The binder, a nanobody, covered a mixed helix and strand surface on a winged helix-turn-helix transcriptional regulator from Nitrosopumilus sp. The helical side offered aromatic and charged groups, and the adjoining strands presented a largely hydrophobic patch. All structures and effects described here come from a predictive model, and real binding may differ.

Target sequence: MALVCYHGEIPHKINQERANSILKTVLDLNRRKIIFCIKNEPKTISQISEETGLSISSVYRKIRKLDEKKLLFLSGNINLHKKREFRYKSKIRKVVVVFDKNSIDVKIYSN

Starting nanobody sequence: EVQLVESGGGVVQPGGSLRLSCVASRITSSGLLMAWYRQTPGNQRDWLATISFSGQTLYADSVKGRFTVSRDNAKNTVYLQMNSLRPEDTALYYCRDEVSGYWGQGTLVTVSS

Here is the predicted structure of the unmutated complex.
């Protein structure tokens, strides 16, 4: 079974537990909505809520879970109202799963 | 309601160290983003450091290299280790739950020779 995470074109082996955790995340509808929302640029919890249609509290719980799984980049900026805002970006860019023979091959491409 | 209680403040000489603690008393607190701020009289509260649930950290330039934020999620506690303290670090120190917006009551740090 090949479990590989790519940083650009450079492959790194990952263990089965990590690969399964990422697979479970991208198969969950609401967590996947969040990942798609923050795949290309970092966003605040409020922005994620507006774009996904999930409630603030639901986004918050899902972001906490994604952070716990170490799937997010955190950054901070000062907004136009001189208030510090915290933004999240997905560490996951792409996941490829191949069911073949008697195994599953998982390739994960990071941001 | 989230209640945040800071402790560990005190009087220390320049060059000294202190470790502040912030305990969250309610499980309804997310704990996703916890932060430390400080305030001198007549001024706004200045952001110092933020820590995510998983331990990702951000620091203000003014304290980077001297202060370290950490957390123990089992104890619902966030820490601020302050090293190489200077007189200008004298302030009330507050923790904040950045998602809920709740503040603690503050703990006083005085750095004097």
């Amino acid at each position: 079974m090949a479990l590989v995470c790519y940083h650009g074109e450079i492959p790194h082996k990952i263990n089965q537990e990590r690969a399964n955790s990422i697979l479970k995340t991208v198969l969950d509808l609401n967590r996947r909505k969040i990942i798609f929302c923050i795949k290309n640029e970092p966003k605040t919890i409020s922005q994620i809520s507006e774009e996904t249609g999930l409630s603030i509290s639901s986004v918050y719980r899902k972001i906490r879970k994604l952070d716990e799984k170490k799937l997010l980049f955190l950054s901070g900026n000062i907004n136009l109202h001189k208030k510090r805002e915290f933004r999240y970006k997905s560490k996951i860019r792409k996941v490829v799963v191949v069911f073949d023979k008697n195994s599953i091959d998982v390739k994960i491409y990071s941001n | 309601e989230v209640q945040l209680v800071e402790s560990g403040g005190g009087v220390v000489q320049p060059g000294g160290s202190l470790r502040l603690s912030c305990v969250a008393s309610r499980i309804t607190s997310s704990g996703l983003l916890m932060a430390w701020y400080r305030q001198t009289p007549g001024n706004q509260r200045d952001w110092l450091a933020t820590i995510s649930f998983s331990g990702q950290t951000l620091y203000a330039d003014s304290v980077k290299g001297r202060f370290t934020v950490s957390r123990d999620n089992a104890k619902n506690t966030v820490y601020l280790q302050m090293n190489s303290l200077r007189p200008e670090d004298t302030a009330l120190y507050y923790c904040r739950d950045e998602v809920s917006g709740y503040w603690g009551q503050g703990t006083l740090v005085t750095v004097s020779s």

Residues are numbered sequentially along each chain, without an antibody numbering scheme. Every mutation was in the binder, and each mutant was made from and compared with the parent sequence, the best design up to that point.

## Mutant 1: L32I

L32I, in CDR1, lowered predicted affinity. Leucine had rested against target Y60, I63, R64 and D67, whereas isoleucine reached only Y60 and R64. Branching nearer the backbone probably fitted this helix face less well.

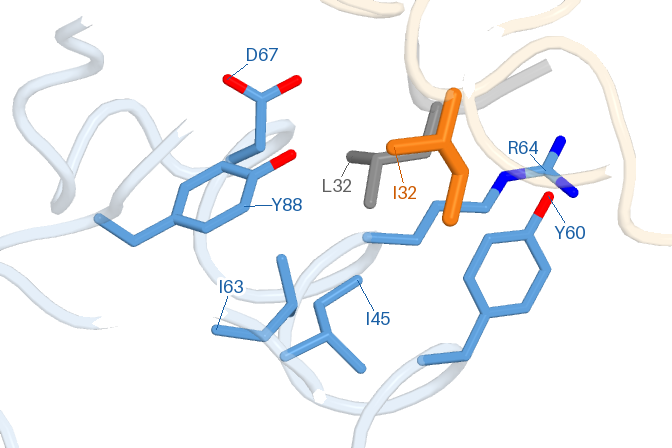
L32I is shown with target Y60, I63, R64 and D67, with the old side chain in gray, the new one in orange and target residues in blue. The close-ups each come from a single predicted structure, whose polar contacts are dashed; the text counts only contacts that most of the models share.

## Mutant 2: L58Y

With L58Y in CDR2, predicted affinity was much lower. Leucine had lain across target L74, S75 and F86, and the mutant could not be placed reliably on the target. The larger, rigid ring may have crowded the strands.

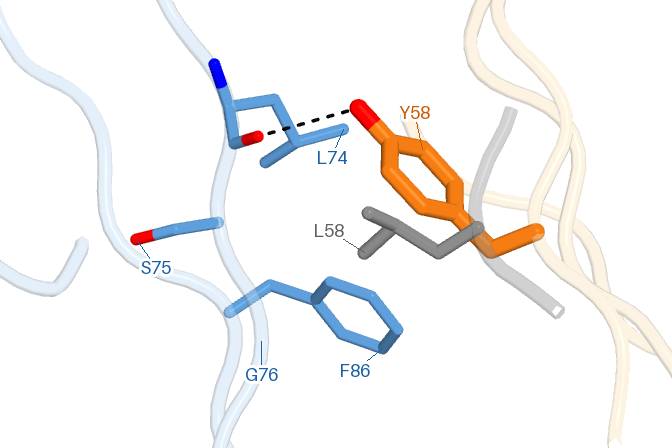
L58Y is shown with target L74, S75 and F86.

## Mutant 3: S52V

The CDR2 mutation S52V gave far lower predicted affinity and no dependable model of the complex. The serine hydroxyl had hydrogen-bonded to target D67. Valine cannot do so, and presumably put nonpolar bulk beside the carboxylate.

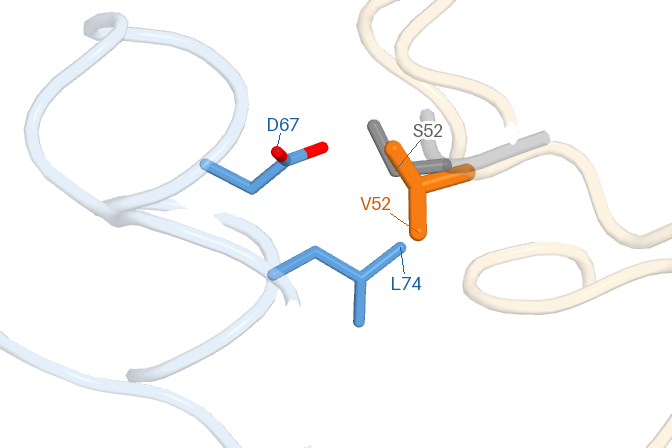
S52V is shown with target D67 and L74.

## Mutant 4: L33N

Predicted affinity fell sharply with L33N in CDR1. Leucine had nestled among target L74, F86 and Y88, where a polar amide was probably a poor substitute. The mutant's binding mode was uncertain.

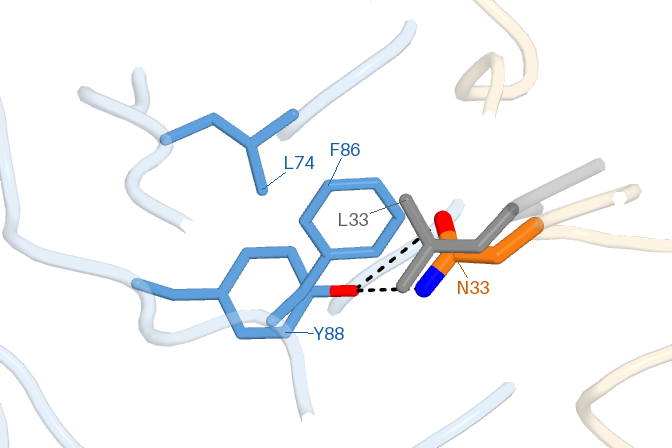
L33N is shown with target L74, F86 and Y88.

## Mutant 5: Q56N

Q56N, in CDR2, had lower predicted affinity. Glutamine had hydrogen-bonded to target D67 and to the backbone of L72 and L74. Asparagine kept only the L72 bond and the packing against L74, suggesting insufficient reach. Binder L32 also lost contact with target I63, and binder L33 with target Y88.

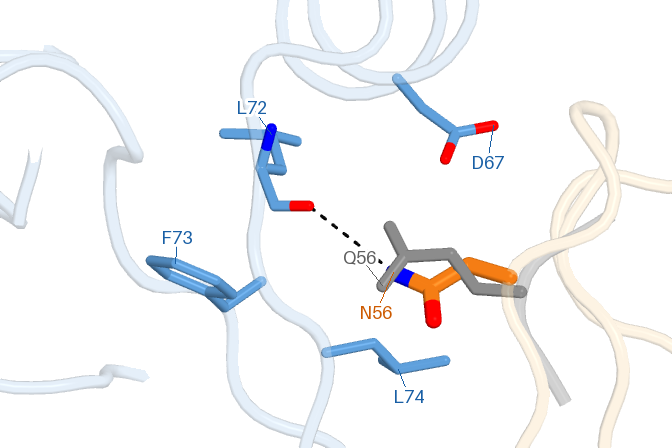
Q56N is shown with target D67, L72 and L74.

## Mutant 6: S29F, S30D and L32F

Together, the CDR1 mutations S29F, S30D and L32F left predicted affinity essentially unchanged. Binder D30 formed a salt bridge with target R64 and hydrogen-bonded to Y60, while binder F32 added target Y88 to the leucine's contacts. Binder F29 found no stable partner, and contacts from binder L33 to target Y88 and binder F53 to target R64 disappeared. Gains and losses may have cancelled, and the starting sequence remained the parent.

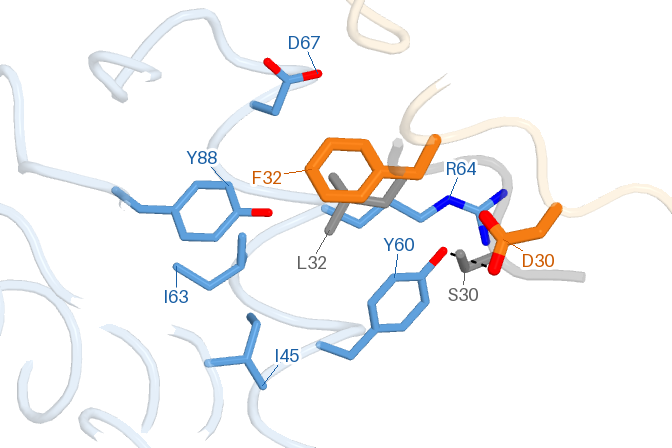
L32F and S30D are shown with target Y60, I63, R64, D67 and Y88.

## Mutant 7: S30H, S54D and V99I

Combining S30H (CDR1), S54D (CDR2) and V99I (CDR3) made predicted affinity much lower, leaving no reliable complex. Binder S30 and V99 had contacted target Y60, and binder S54 had hydrogen-bonded to target D67. A new carboxylate near target D67 and E68 could have been repelled, although no mutation was tested alone.

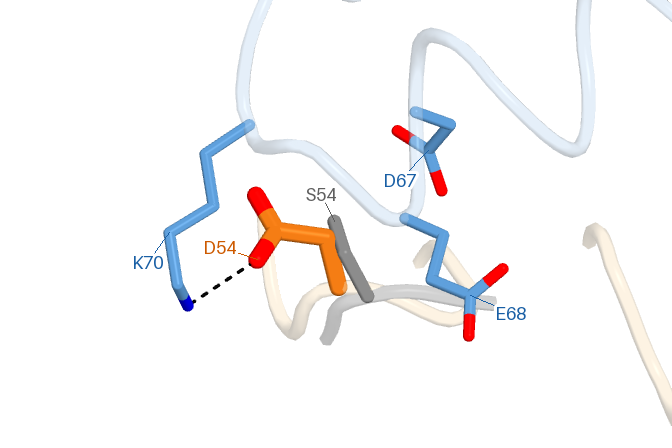
S54D is shown with target D67, E68 and K70.

## Mutant 8: S100F

S100F, in CDR3, raised predicted affinity. Serine had made no lasting contact, whereas phenylalanine lay against target Y60, plausibly burying more of that ring. Binder V99 now reached target I45, binder S29 hydrogen-bonded to target R64, and the binder L32 backbone bonded to target Y60, although binder L33 lost target Y88. This mutant became the parent sequence.

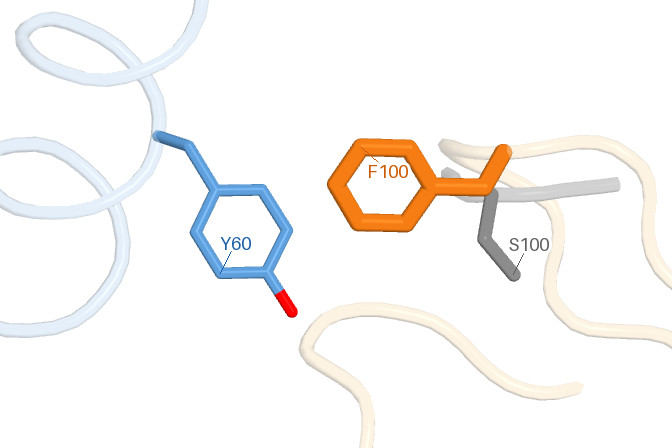
S100F is shown with target Y60.

## Mutant 9: S30D, Q56L and E98I

Predicted affinity was higher with S30D (CDR1), Q56L (CDR2) and E98I (CDR3). Binder D30 turned a glancing contact into a salt bridge with target R64 and a backbone hydrogen bond to Y60. Binder L56 gave up the glutamine's hydrogen bonds but still covered target L74, and binder I98 met target F86 without the glutamate's charge.

Nearby, binder S29 switched its hydrogen bond from target R64 to Y60, the binder G31 backbone bonded to target Y60, and binder L33 regained target Y88. Charge pairing on the helix and nonpolar cover over the strands may both have helped, but the contributions could not be separated. All three mutations were carried forward.

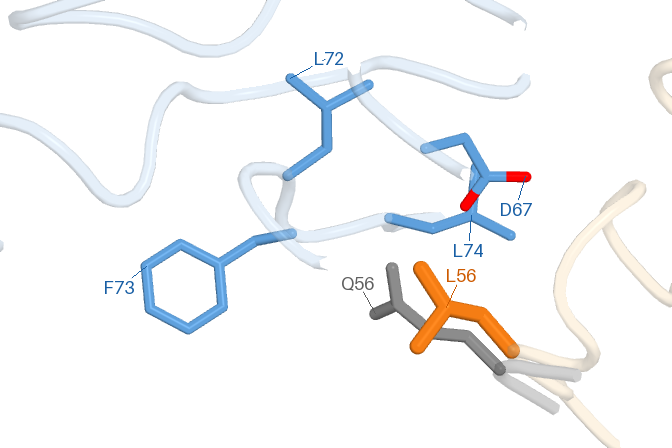
Q56L is shown with target D67, L72 and L74.

## Mutant 10: L56A

L56A led to far lower predicted affinity, with no trustworthy binding mode. Leucine, glutamine and asparagine had all touched target L74 from this position, and a methyl group was probably too short to do so.

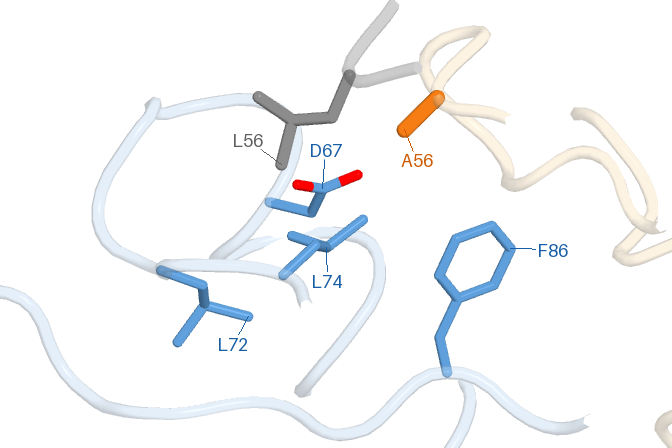
L56A is shown with target D67, L72, L74 and F86.

## Mutant 11: F53Y, L56Q and F100T

The mutant carrying F53Y and L56Q in CDR2 and F100T in CDR3 had lower predicted affinity. Binder Y53 added a hydrogen bond to target R64, and binder Q56 recovered its bonds to target D67, L72 and L74. However, binder T100 no longer engaged target Y60. Backbone hydrogen bonds from binder G31 and L32 to target Y60, and from binder S54 to target K70, were also lost. The new polar contacts apparently did not compensate.

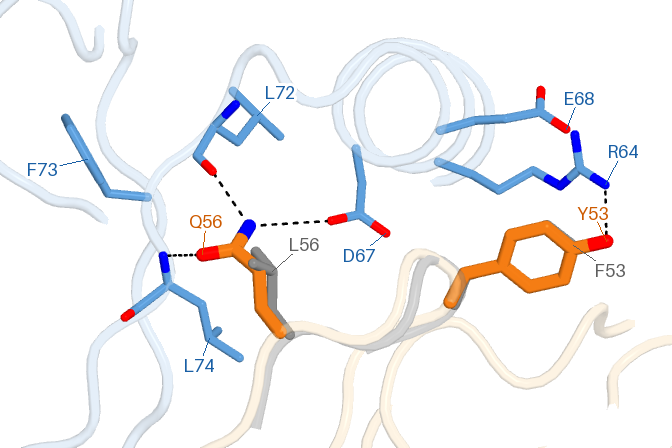
F53Y and L56Q are shown with target R64, D67, E68, L72 and L74.

## Mutant 12: L33V

With L33V, predicted affinity dropped steeply and the binder's placement became uncertain. In the parent sequence, leucine had touched target L74 and Y88. Since both valine and asparagine fared poorly, this site seemed to need leucine's length and shape as well as its nonpolar character.

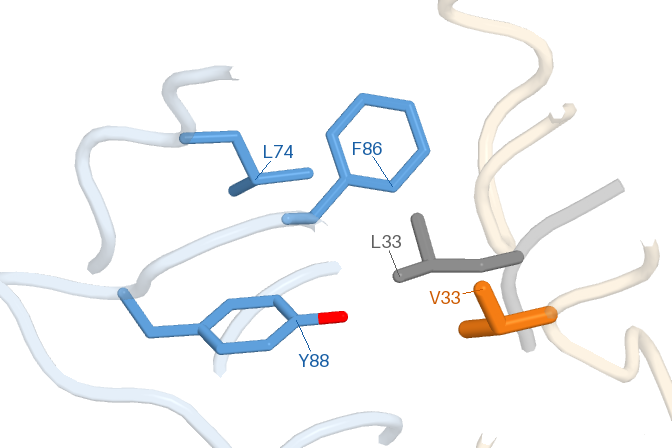
L33V is shown with target L74, F86 and Y88.

## Mutant 13: S29F

S29F alone made predicted affinity much lower and yielded no convincing complex. It removed the serine's hydrogen bond to target Y60 and added a bulky ring. Mutant 6 had accommodated the same mutation, so the effect seemed to depend on the surrounding sequence, in a way the contacts did not fully explain.

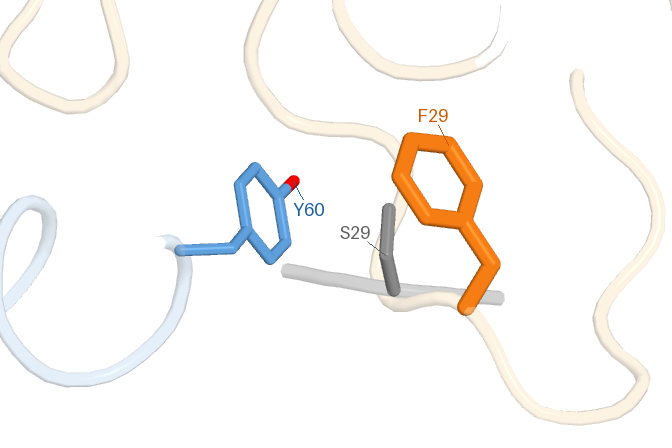
S29F is shown with target Y60.

## Mutant 14: S52L, L56Q and F100S

Far lower predicted affinity followed from S52L, L56Q and F100S, and the complex could not be modelled reliably. The replaced residues had contacted target D67, L74 and Y60, respectively. Binder Q56 and S100 had been compatible with the starting complex, so suspicion fell on S52L, which removed the same hydroxyl as S52V. Its effect was not isolated.

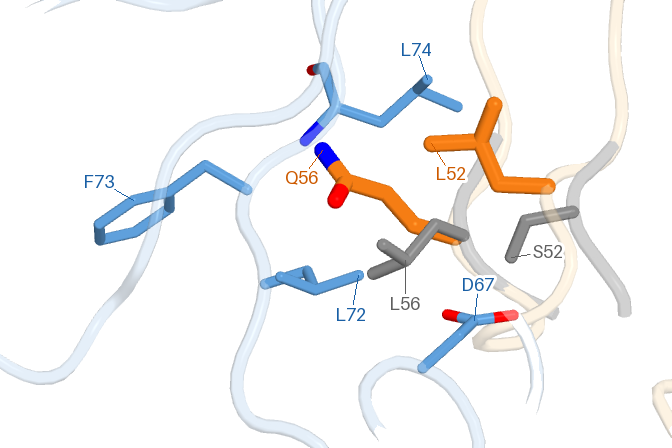
S52L and L56Q are shown with target D67, L72 and L74, with the mutant laid onto the parent's pose.

## Mutant 15: I98V

I98V made little difference to predicted affinity. Valine touched target F86 just as isoleucine had, suggesting that the extra carbon was dispensable. The parent sequence kept isoleucine.

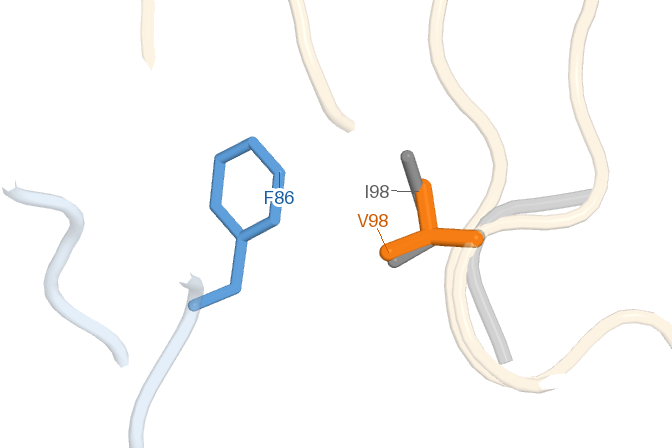
I98V is shown with target F86.

## Mutant 16: V99H

V99H, in CDR3, gave higher predicted affinity. Histidine preserved the valine's contacts with target I45 and Y60 and extended to Y88, both packing against it and forming a hydrogen bond. A polar ring probably suited this tyrosine-lined site. Binder L32 also regained target D67. Hydrogen bonds from binder S29 and G31 to target Y60, and from binder S54 to target K70, were lost and thus appeared nonessential. This mutant became the parent sequence.

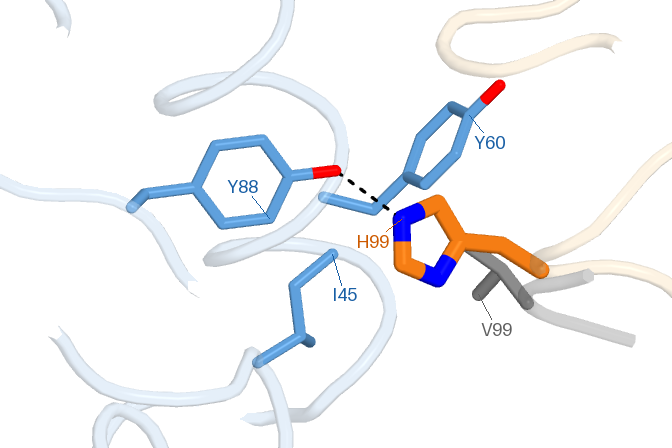
V99H is shown with target I45, Y60 and Y88.

## Mutant 17: I98L

Predicted affinity was lower with I98L. Leucine still touched target F86, but the neighboring binder H99 lost target I45 and Y88, including the hydrogen bond. The β-branching shared by isoleucine and valine may help position CDR3.

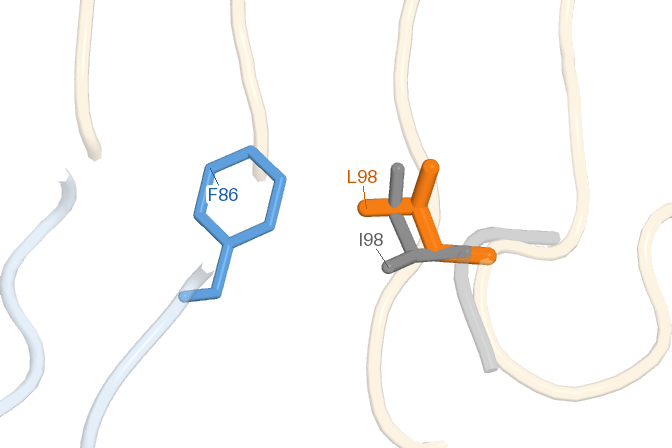
I98L is shown with target F86.

## Mutant 18: F53Y, L58V and F100Y

F53Y, L58V and F100Y together lowered predicted affinity. Binder Y53 again hydrogen-bonded to target R64, and the binder S54 backbone regained target K70. Binder V58, however, kept only target L74, losing S75 and F86, and binder Y100 merely grazed target Y60. Reduced packing probably outweighed the added bonds, though no single mutation could be held responsible.

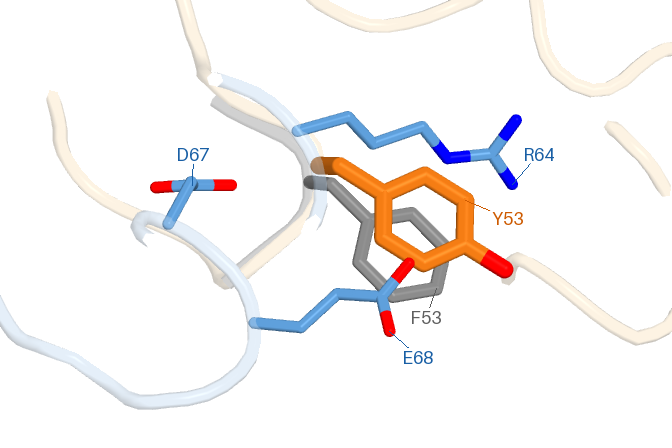
F53Y is shown with target R64, D67 and E68.

## The resulting design

Mutant 16 was the best overall, carrying S30D, Q56L, E98I, V99H and S100F. Its predicted affinity was much higher than that of the starting nanobody, and its interface was modelled with confidence.

Final nanobody sequence: EVQLVESGGGVVQPGGSLRLSCVASRITSDGLLMAWYRQTPGNQRDWLATISFSGLTLYADSVKGRFTVSRDNAKNTVYLQMNSLRPEDTALYYCRDIHFGYWGQGTLVTVSS

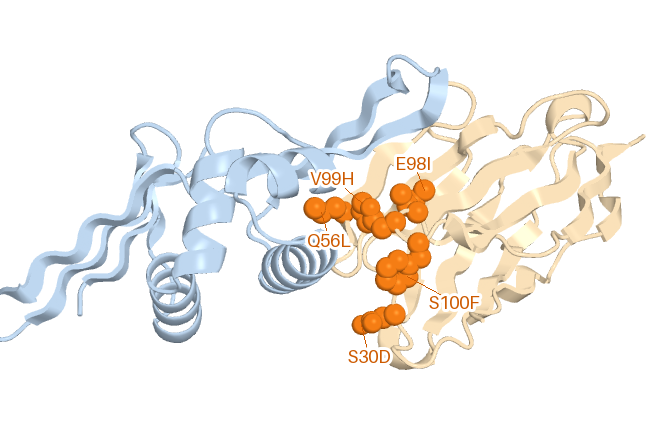
The final complex is shown with the target in pale blue, the binder in pale orange and side chains that differ from the start as orange spheres.

## What the predictions favored

On the target's strands, the predictions favored well-fitted aliphatic side chains over L74, F86 and Y88: leucine at binder positions 33, 56 and 58, and isoleucine or valine at 98. Binder framework W47 and CDR2 T50 completed the cover of target F86.

Around target Y60, they favored binder L32, a phenylalanine at 100, and a histidine at 99 that also reached target I45 and Y88. Target D67 was met by the small hydroxyl side chains of binder S52 and S54, while binder F53 lay against target R64 and E68. Binder D30 could pair with target R64, but its separate benefit was not established.

The predictions argued against shortening binder residues 33 or 56, a large ring at 58, nonpolar bulk at 52, isoleucine at 32 and leucine at 98. Phenylalanine at 29 was risky, as, less certainly, was an acid near target D67. Extra hydrogen bonds did not rescue mutants that gave up packing.